The starting design is an antibody Fv, a heavy and a light variable domain, set against a largely helical face of a bacterial toxin, or possibly one domain of it.

Target: MAFFLTKKAKDDLKTIARYTHKEWGIRQRDNYLKQLDDVFFSLSIAPEKGLKCDYIRLNYRKFWVGRHIVFYLLIDNLDIEIVRILHESMDIEVHLG

Starting design: VH: EVQLVESGGGLVQPKGSLKLSCAASGFTFSDYSMNWVRQAPGKGLEWVARIKSEAFFYVTYYADSVKDRFTISRDDSQSMLYLQMNNLKTEDTAMYYCVRNFRGYWGQGTSVTVSS VL: DIQMTQSPASLSASVGETVTITCRASGNVKGRLAWFQQKQGKSPQLLVYNANKLKDGVPSRFSGSGSGTQYSLKINSLQPEDFGSYYCQHFSSDSLTFGGGTKLEIK

Backbone model:
């Protein structure tokens, strides 16, 4: 079972982790990272849980986790690629562009 | 080709310490969570510990049976996984496997015997 | 904390027979389940992941099925090389859990 993160998605995760740590401390940071990890695993098994967002890019799907939206796509033969993890307040078209 | 090679096993007395190593090759080690799994002689498989990738800040998890005695760690620059085992008990006697669970890659194991 | 109950613990069968090994989870594992084969003196080898996906190179006589809390590994037309131990595995973001194993022996 697999997901992997693009470079931009890894950077998004670092930004989320730093913010969460600063605002609520290490324990809450780790809990939120665990929540994201659980969602990534769940989406890799059942990709249809995410909504199609072809209006942004063909074959992209999105799924909400806390205050963030996980953008992903299926890649060859079973894996998902986590493309971006954007805060719900962001202009998605600008950041997915 | 994905390869995982464990080393550092041996005979040790109860309450002793031992450090296991696993050399990884054939994949981008830093992208993956890594695990230790053990198998006592004639017994089933038992998960021991996990360490997440850098993207998840190297968070670690342990089975209750080894918590506070064992420490999993990694060195991504050298593609190495480690297991520091302290305060060893006879029930820790097992073959220890380095495991990349994604697509089921296991090393050949390194044997640890804890005996007086 | 998910517990995996694997049955039977041992099984005798002849070459050419079809066998089924089952794994029951204490809670819904949502298809996060794999099957491993371990031959004597060797490390475990992945057969099936995500409940029903065959790893490349594994013979098609192996198949996985199930959902929720109940999963099965079916081996059609047993071959001499299929004898050994079989384990189911559940994984989560923080741990792995194994069934107790099934030893498949030649009758």
């Amino acid at each position: 079972m697999a997901f992997f993160l693009t470079k931009k998605a890894k950077d998004d995760l670092k930004t989320i982790a730093r913010y969460t740590h600063k605002e609520w401390g290490i324990r809450q940071r780790d809990n939120y990272l665990k929540q994201l990890d659980d969602v990534f695993f769940s989406l890799s098994i059942a990709p249809e849980k995410g909504l199609k967002c072809d209006y942004i890019r063909l074959n992209y799907r999105k799924f909400w986790v806390g205050r963030h939206i996980v953008f992903y796509l299926l890649i060859d033969n079973l894996d998902i690629e986590i493309v971006r993890i954007l805060h719900e307040s962001m202009d998605i078209e600008v950041h997915l562009g | 080709e994905v390869q995982l090679v464990e080393s550092g096993g041996g005979l040790v007395q109860p309450k002793g310490s031992l450090k296991l190593s696993c050399a990884a090759s054939g994949f981008t080690f830093s992208d993956y969570s890594m695990n230790w799994v053990r198998q006592a002689p004639g017994k089933g498989l038992e998960w021991v510990a996990r360490i997440k990738s850098e993207a998840f800040f190297y968070v670690t998890y342990y089975a209750d049976s080894v918590k506070d005695r064992f420490t999993i760690s990694r060195d991504d620059s050298q593609s190495m996984l480690y297991l520091q085992m302290n305060n060893l008990k006879t029930e820790d006697t097992a073959m220890y496997y380095c495991v990349r669970n994604f697509r089921g890659y296991w090393g050949q194991g390194t044997s640890v015997t804890v005996s007086s | 904390d998910i517990q995996m109950t694997q049955s039977p613990a041992s099984l005798s069968a002849s070459v050419g027979e079809t066998v089924t090994i089952t794994c029951r989870a204490s809670g819904n594992v949502k298809g996060r389940l794999a099957w491993f084969q371990q031959k004597q003196g060797k490390s475990p080898q992945l057969l099936v992941y995500n409940a029903n996906k065959l790893k490349d190179g594994v013979p098609s006589r192996f198949s996985g099925s199930g959902s929720g809390t109940q999963y099965s590994l079916k081996i059609n037309s047993l071959q001499p090389e299929d004898f050994g131990s079989y384990y189911c595995q559940h994984f989560s973001s923080d741990s792995l859990t194994f069934g107790g194993g099934t030893k498949l022996e030649i009758k």

Numbering runs sequentially along each chain, and residues marked heavy or light are the antibody's. Heavy Phe56 rests against the target's Leu13, Asp37 and Phe40, and light Phe91 against its Phe41. Heavy Asp31, Lys52 and Arg103 form salt bridges with the target's Lys10, Asp37 and Asp79, respectively. All structures and binding effects here come from calculation, not measurement.

What happens in the first round, which changes heavy aspartate 31 to serine and heavy arginine 103 to serine?

Prediction: The pair is expected to reduce affinity, and the starting design remains the current lead. No reliable pose emerges. Serine cannot replace the salt bridges to target Lys10 and Asp79, though either loss could be responsible.

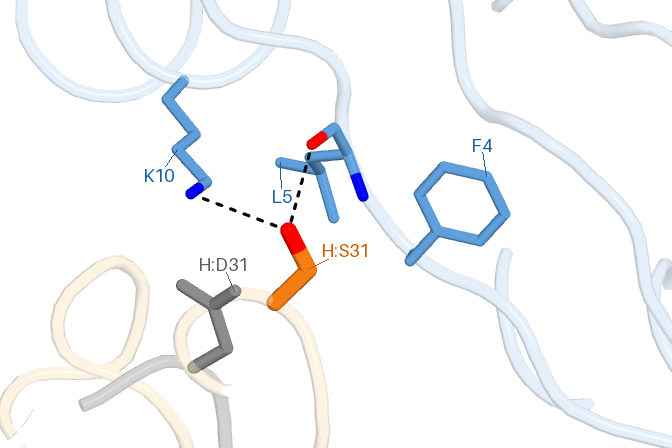
Heavy aspartate 31 to serine near target Phe4, Leu5 and Lys10, with the old side chain gray, the new one orange and target residues blue. These views use one predicted model apiece and draw its polar contacts as dashes; the discussion ignores those that don't recur across predictions.

How about heavy phenylalanine 57 to serine with light serine 92 to lysine?

Prediction: The calculation favors this pair, which becomes the current lead. In CDR-H2, Phe57 lay against target Lys14, Ala17 and Arg29; serine only grazes Ala17, Arg29 and Leu33. Heavy Glu54 gains a salt bridge to Lys14, perhaps because the ring has gone. Light Lys92 makes no lasting contact, but neither swap can be credited alone.

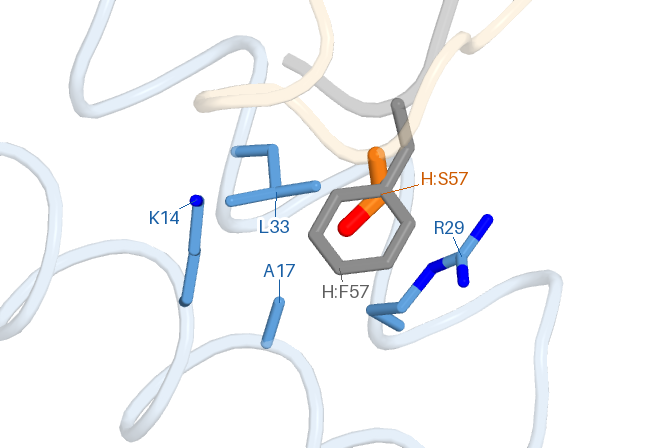
Heavy phenylalanine 57 to serine, with target Lys14, Ala17, Arg29 and Leu33.

What follows from heavy lysine 52 to arginine and heavy serine 57 to leucine?

Prediction: A much weaker binder is expected, and the current lead stands. The pose is uncertain. Arginine keeps the charge that paired with target Asp37, but both replacements are bulkier and may crowd the loop.

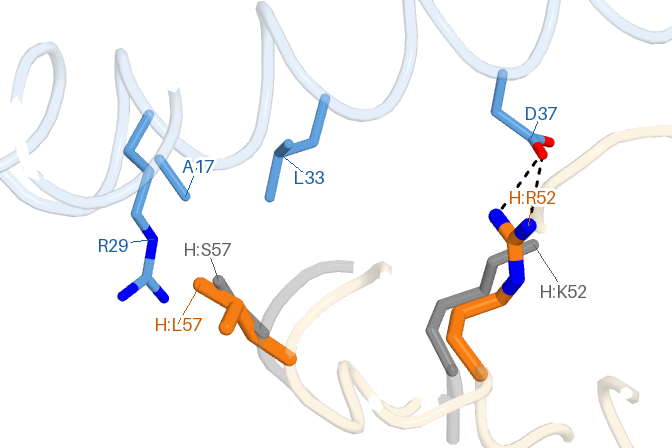
Heavy serine 57 to leucine and lysine 52 to arginine, with target Ala17, Arg29, Leu33 and Asp37.

Does it matter if we change heavy asparagine 101 to aspartate and light glycine 31 to asparagine?

Prediction: These swaps are expected to enhance affinity, and both are carried forward. Neither position holds a steady target contact before or after. Neighboring heavy Phe102 in CDR-H3 now meets target Phe41, suggesting an indirect effect on loop position.

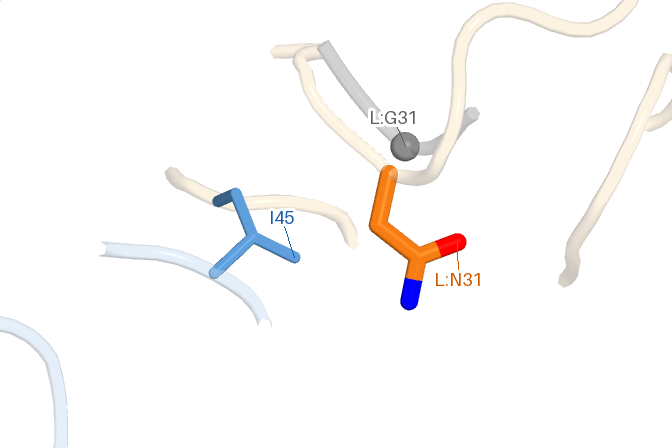
Light glycine 31 to asparagine, with target Ile45.

Where do heavy glutamate 54 to tryptophan and heavy serine 57 to isoleucine take us?

Prediction: The calculation strongly disfavors them, so both are dropped. Tryptophan cannot keep the salt bridge to target Lys14, and isoleucine adds bulk near Arg29. Without a dependable pose, either explanation is tentative.

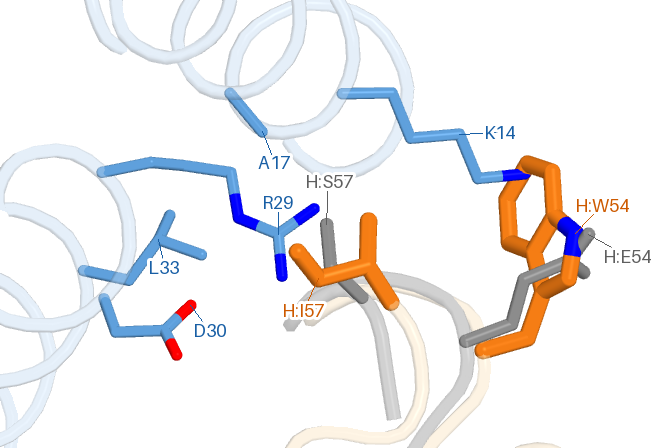
Heavy serine 57 to isoleucine and glutamate 54 to tryptophan, overlaid on the earlier pose, with target Lys14, Ala17 and Arg29.

In CDR-H1, what comes of heavy aspartate 31 to tyrosine and heavy tyrosine 32 to arginine?

Prediction: Affinity is expected to fall sharply, and the current lead stays. Asp31 paired with target Lys10, while Tyr32 lay against Met1. The variant has no convincing placement; trading a negative charge for a positive one near Lys10 may contribute.

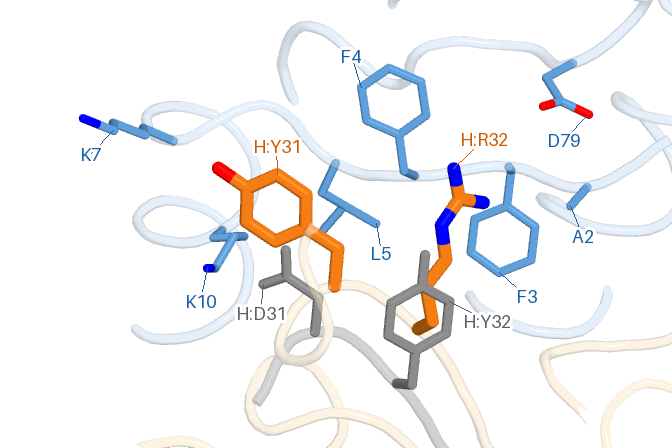
Heavy aspartate 31 to tyrosine and tyrosine 32 to arginine, with target Phe4, Lys7 and Lys10.

How do heavy serine 57 to aspartate and light serine 93 to methionine fare?

Prediction: This variant is expected to bind far more weakly and is set aside. Its pose is unresolved. Light Ser93, in CDR-L3, sat against target Asp37 and Phe41 and hydrogen-bonded to Asp38. Methionine lacks that hydroxyl, although the heavy swap may also matter.

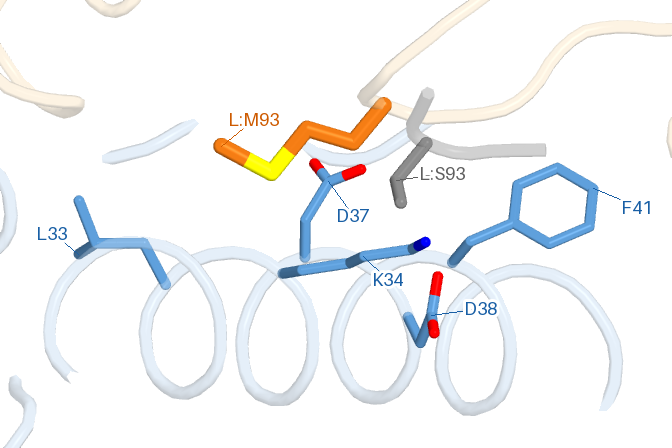
Light serine 93 to methionine, with target Asp37, Asp38 and Phe41.

And light serine 93 to aspartate, on its own?

Prediction: It is heavily disfavored by the calculation and is not kept. Aspartate still touches target Asp37, but loses the Phe41 contact and puts a negative charge beside Asp38, where serine made a hydrogen bond. Repulsion is a likely cause.

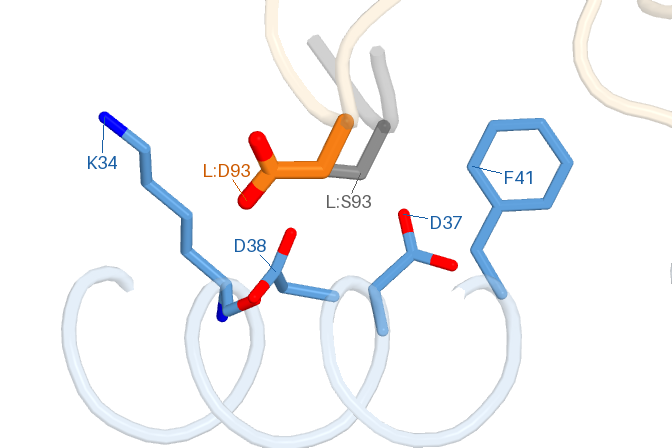
Light serine 93 to aspartate, with target Asp37, Asp38 and Phe41.

What of heavy aspartate 31 to glutamate with heavy serine 57 to aspartate?

Prediction: A large drop in affinity is expected, leaving the current lead in place. Glutamate retains the charge that met target Lys10, and aspartate might seem suited to Arg29, yet no trustworthy pose results. Matching charges apparently is not enough.

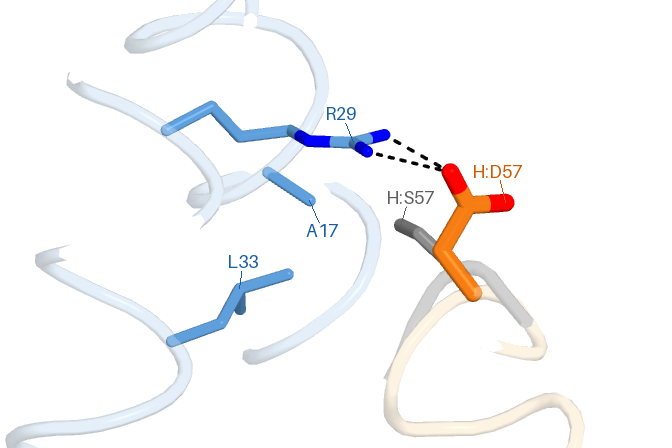
Heavy serine 57 to aspartate, with target Ala17, Arg29 and Leu33.

What does heavy phenylalanine 56 to histidine do?

Prediction: The calculation weighs strongly against it, so phenylalanine stays. That ring nestles among target Phe3, Leu5, Leu13, Asp37 and Phe40. Histidine yields no settled pose and is probably too small and polar for this mostly hydrophobic pocket.

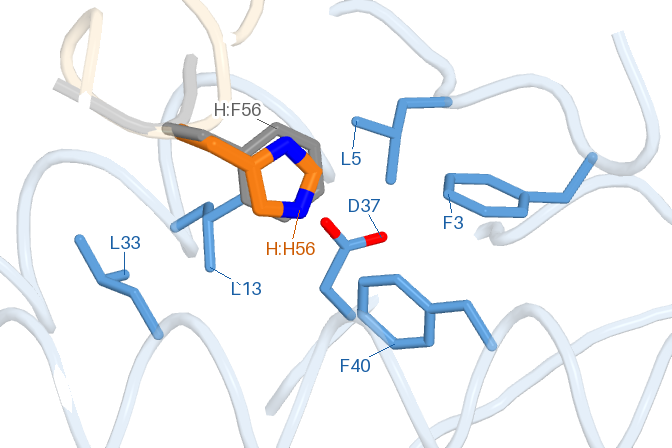
Heavy phenylalanine 56 to histidine, overlaid on the earlier pose, with target Phe3, Leu5, Leu13 and Phe40.

How does light aspartate 94 to glutamine compare?

Prediction: It is expected to be a stronger binder and becomes the current lead. Aspartate lay against target Lys34, whereas glutamine has no persistent contact. Heavy Val59 now meets target Leu33 and Lys34, and heavy Lys52 nestles against Asp37, while heavy Phe102 leaves Phe41. The gain may come from CDR-H2 settling closer.

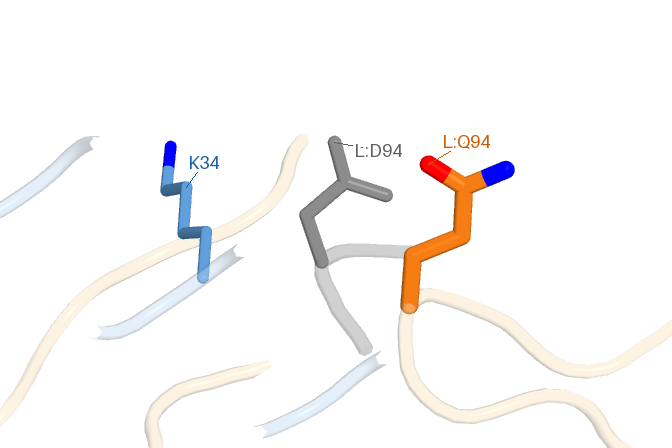
Light aspartate 94 to glutamine, with target Lys34.

What is the effect of heavy serine 57 to threonine?

Prediction: The swap is disfavored by the calculation, and serine is retained. Threonine presses on target Arg29, and light Arg32 gains Ile45. However, Arg32 loses its salt bridge to target Asp79, heavy Phe102 leaves Met1, and light Lys92 leaves Phe41. One extra methyl group seems enough to shift the fit.

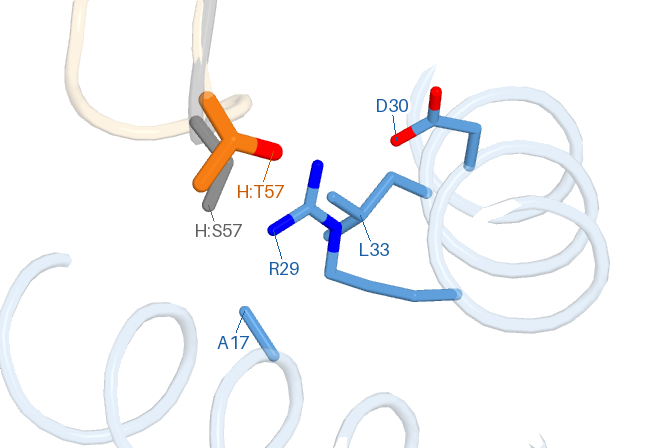
Heavy serine 57 to threonine, with target Ala17, Arg29 and Leu33.

Suppose we combine heavy lysine 52 to serine with light glutamine 94 to aspartate?

Prediction: Expected affinity is about the same, and the current lead holds. Serine gives up the salt bridge to target Asp37, but heavy Arg50 forms one instead, possibly compensating. Light position 94 has no steady contact either way, and light Arg32 loses hydrogen bonds to the target backbone.

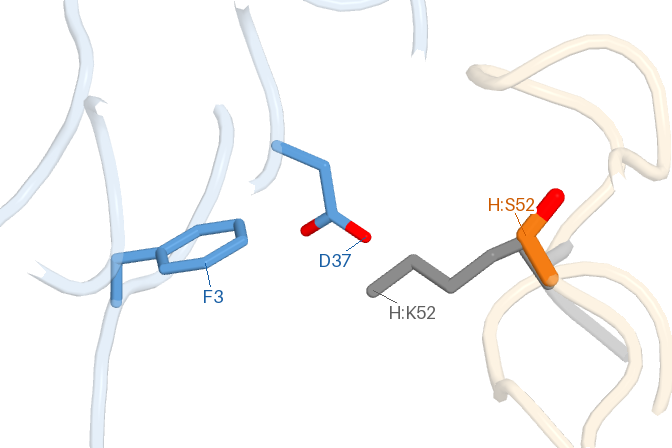
Heavy lysine 52 to serine, with target Phe3 and Asp37.

What about light valine 29 to isoleucine?

Prediction: The calculation is essentially indifferent, so valine stays. Neither residue at this CDR-L1 position engages the target, which probably explains why.

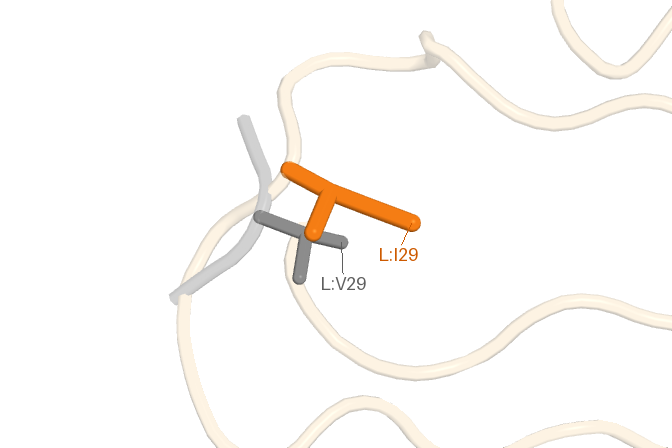
Light valine 29 to isoleucine, with no target residue close enough to draw.

How does light phenylalanine 91 to leucine turn out?

Prediction: Binding is expected to be roughly unchanged, and the swap is not adopted. Leucine only brushes target Phe41, which the ring lay against, and light Lys92 loses contact there too. This ring appears dispensable.

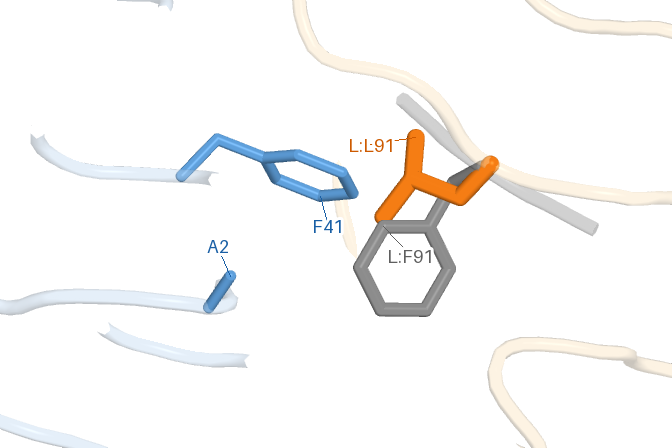
Light phenylalanine 91 to leucine, with target Ala2 and Phe41.

And heavy phenylalanine 56 to isoleucine?

Prediction: A far weaker binder is expected, so the current lead continues. Isoleucine keeps target Phe3 and Asp37 but misses Leu5, Leu13 and Phe40, and light Arg32 loses its bridge to Asp79. Together with histidine, this suggests the pocket needs both size and hydrophobicity.

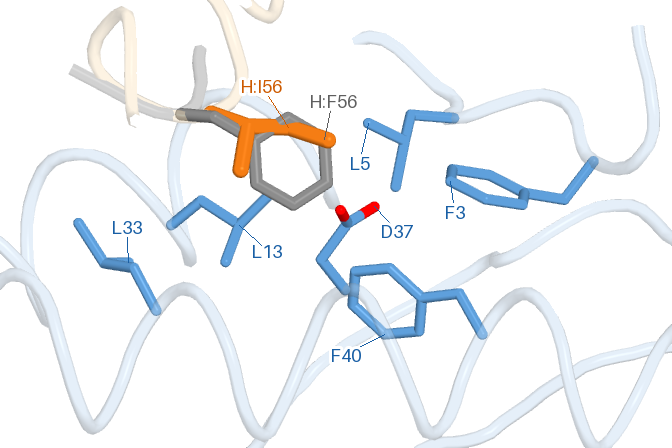
Heavy phenylalanine 56 to isoleucine, with target Phe3, Leu5, Leu13 and Phe40.

What results from heavy arginine 103 to proline and light lysine 30 to aspartate?

Prediction: The pair is expected to reduce affinity and is discarded. Proline forfeits the salt bridge to target Asp79, and aspartate scarcely reaches Ile45, where lysine rested. Heavy Thr60 and Tyr61 also lose hydrogen bonds to target Lys34 and Asp37. The swaps' separate effects are unknown.

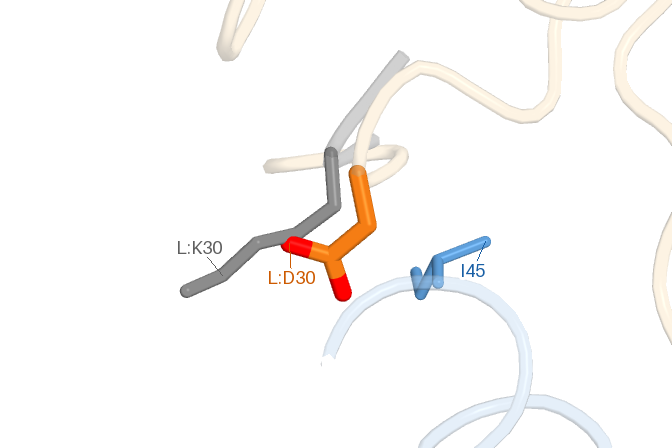
Light lysine 30 to aspartate, with the old binder overlaid on the new pose beside target Ile45.

The best design comes from round eleven and carries heavy Ser57 and Asp101 with light Asn31, Lys92 and Gln94. The calculation strongly favors it over the start and models its interface with confidence.

Final design: VH: EVQLVESGGGLVQPKGSLKLSCAASGFTFSDYSMNWVRQAPGKGLEWVARIKSEAFSYVTYYADSVKDRFTISRDDSQSMLYLQMNNLKTEDTAMYYCVRDFRGYWGQGTSVTVSS VL: DIQMTQSPASLSASVGETVTITCRASGNVKNRLAWFQQKQGKSPQLLVYNANKLKDGVPSRFSGSGSGTQYSLKINSLQPEDFGSYYCQHFKSQSLTFGGGTKLEIK

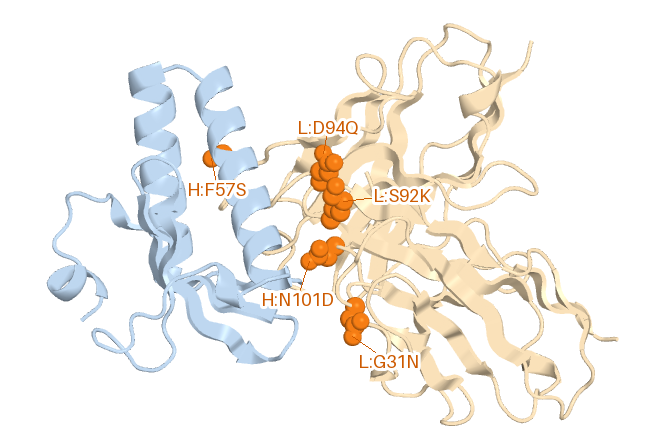
The final complex, with the target pale blue, the binder pale orange and side chains that differ from the start as orange spheres.

For this target, the predictions favor a large hydrophobic ring at heavy 56, filling the pocket around target Leu13 and Phe40, and a small serine at heavy 57. Light 93 is best left a neutral hydrogen-bond donor to target Asp38, and glutamine is preferred to aspartate at light 94 when heavy Lys52 is present.

The favored design also pairs heavy Asp31 and Glu54 with target Lys10 and Lys14, heavy Lys52 with Asp37, and heavy Arg103 and light Arg32 with Asp79, though none of these was changed alone. Light 29 and 91 tolerate the hydrophobic alternatives tried. The predictions argue against a smaller or polar residue at heavy 56, added bulk at heavy 57, and a negative charge facing target Asp38.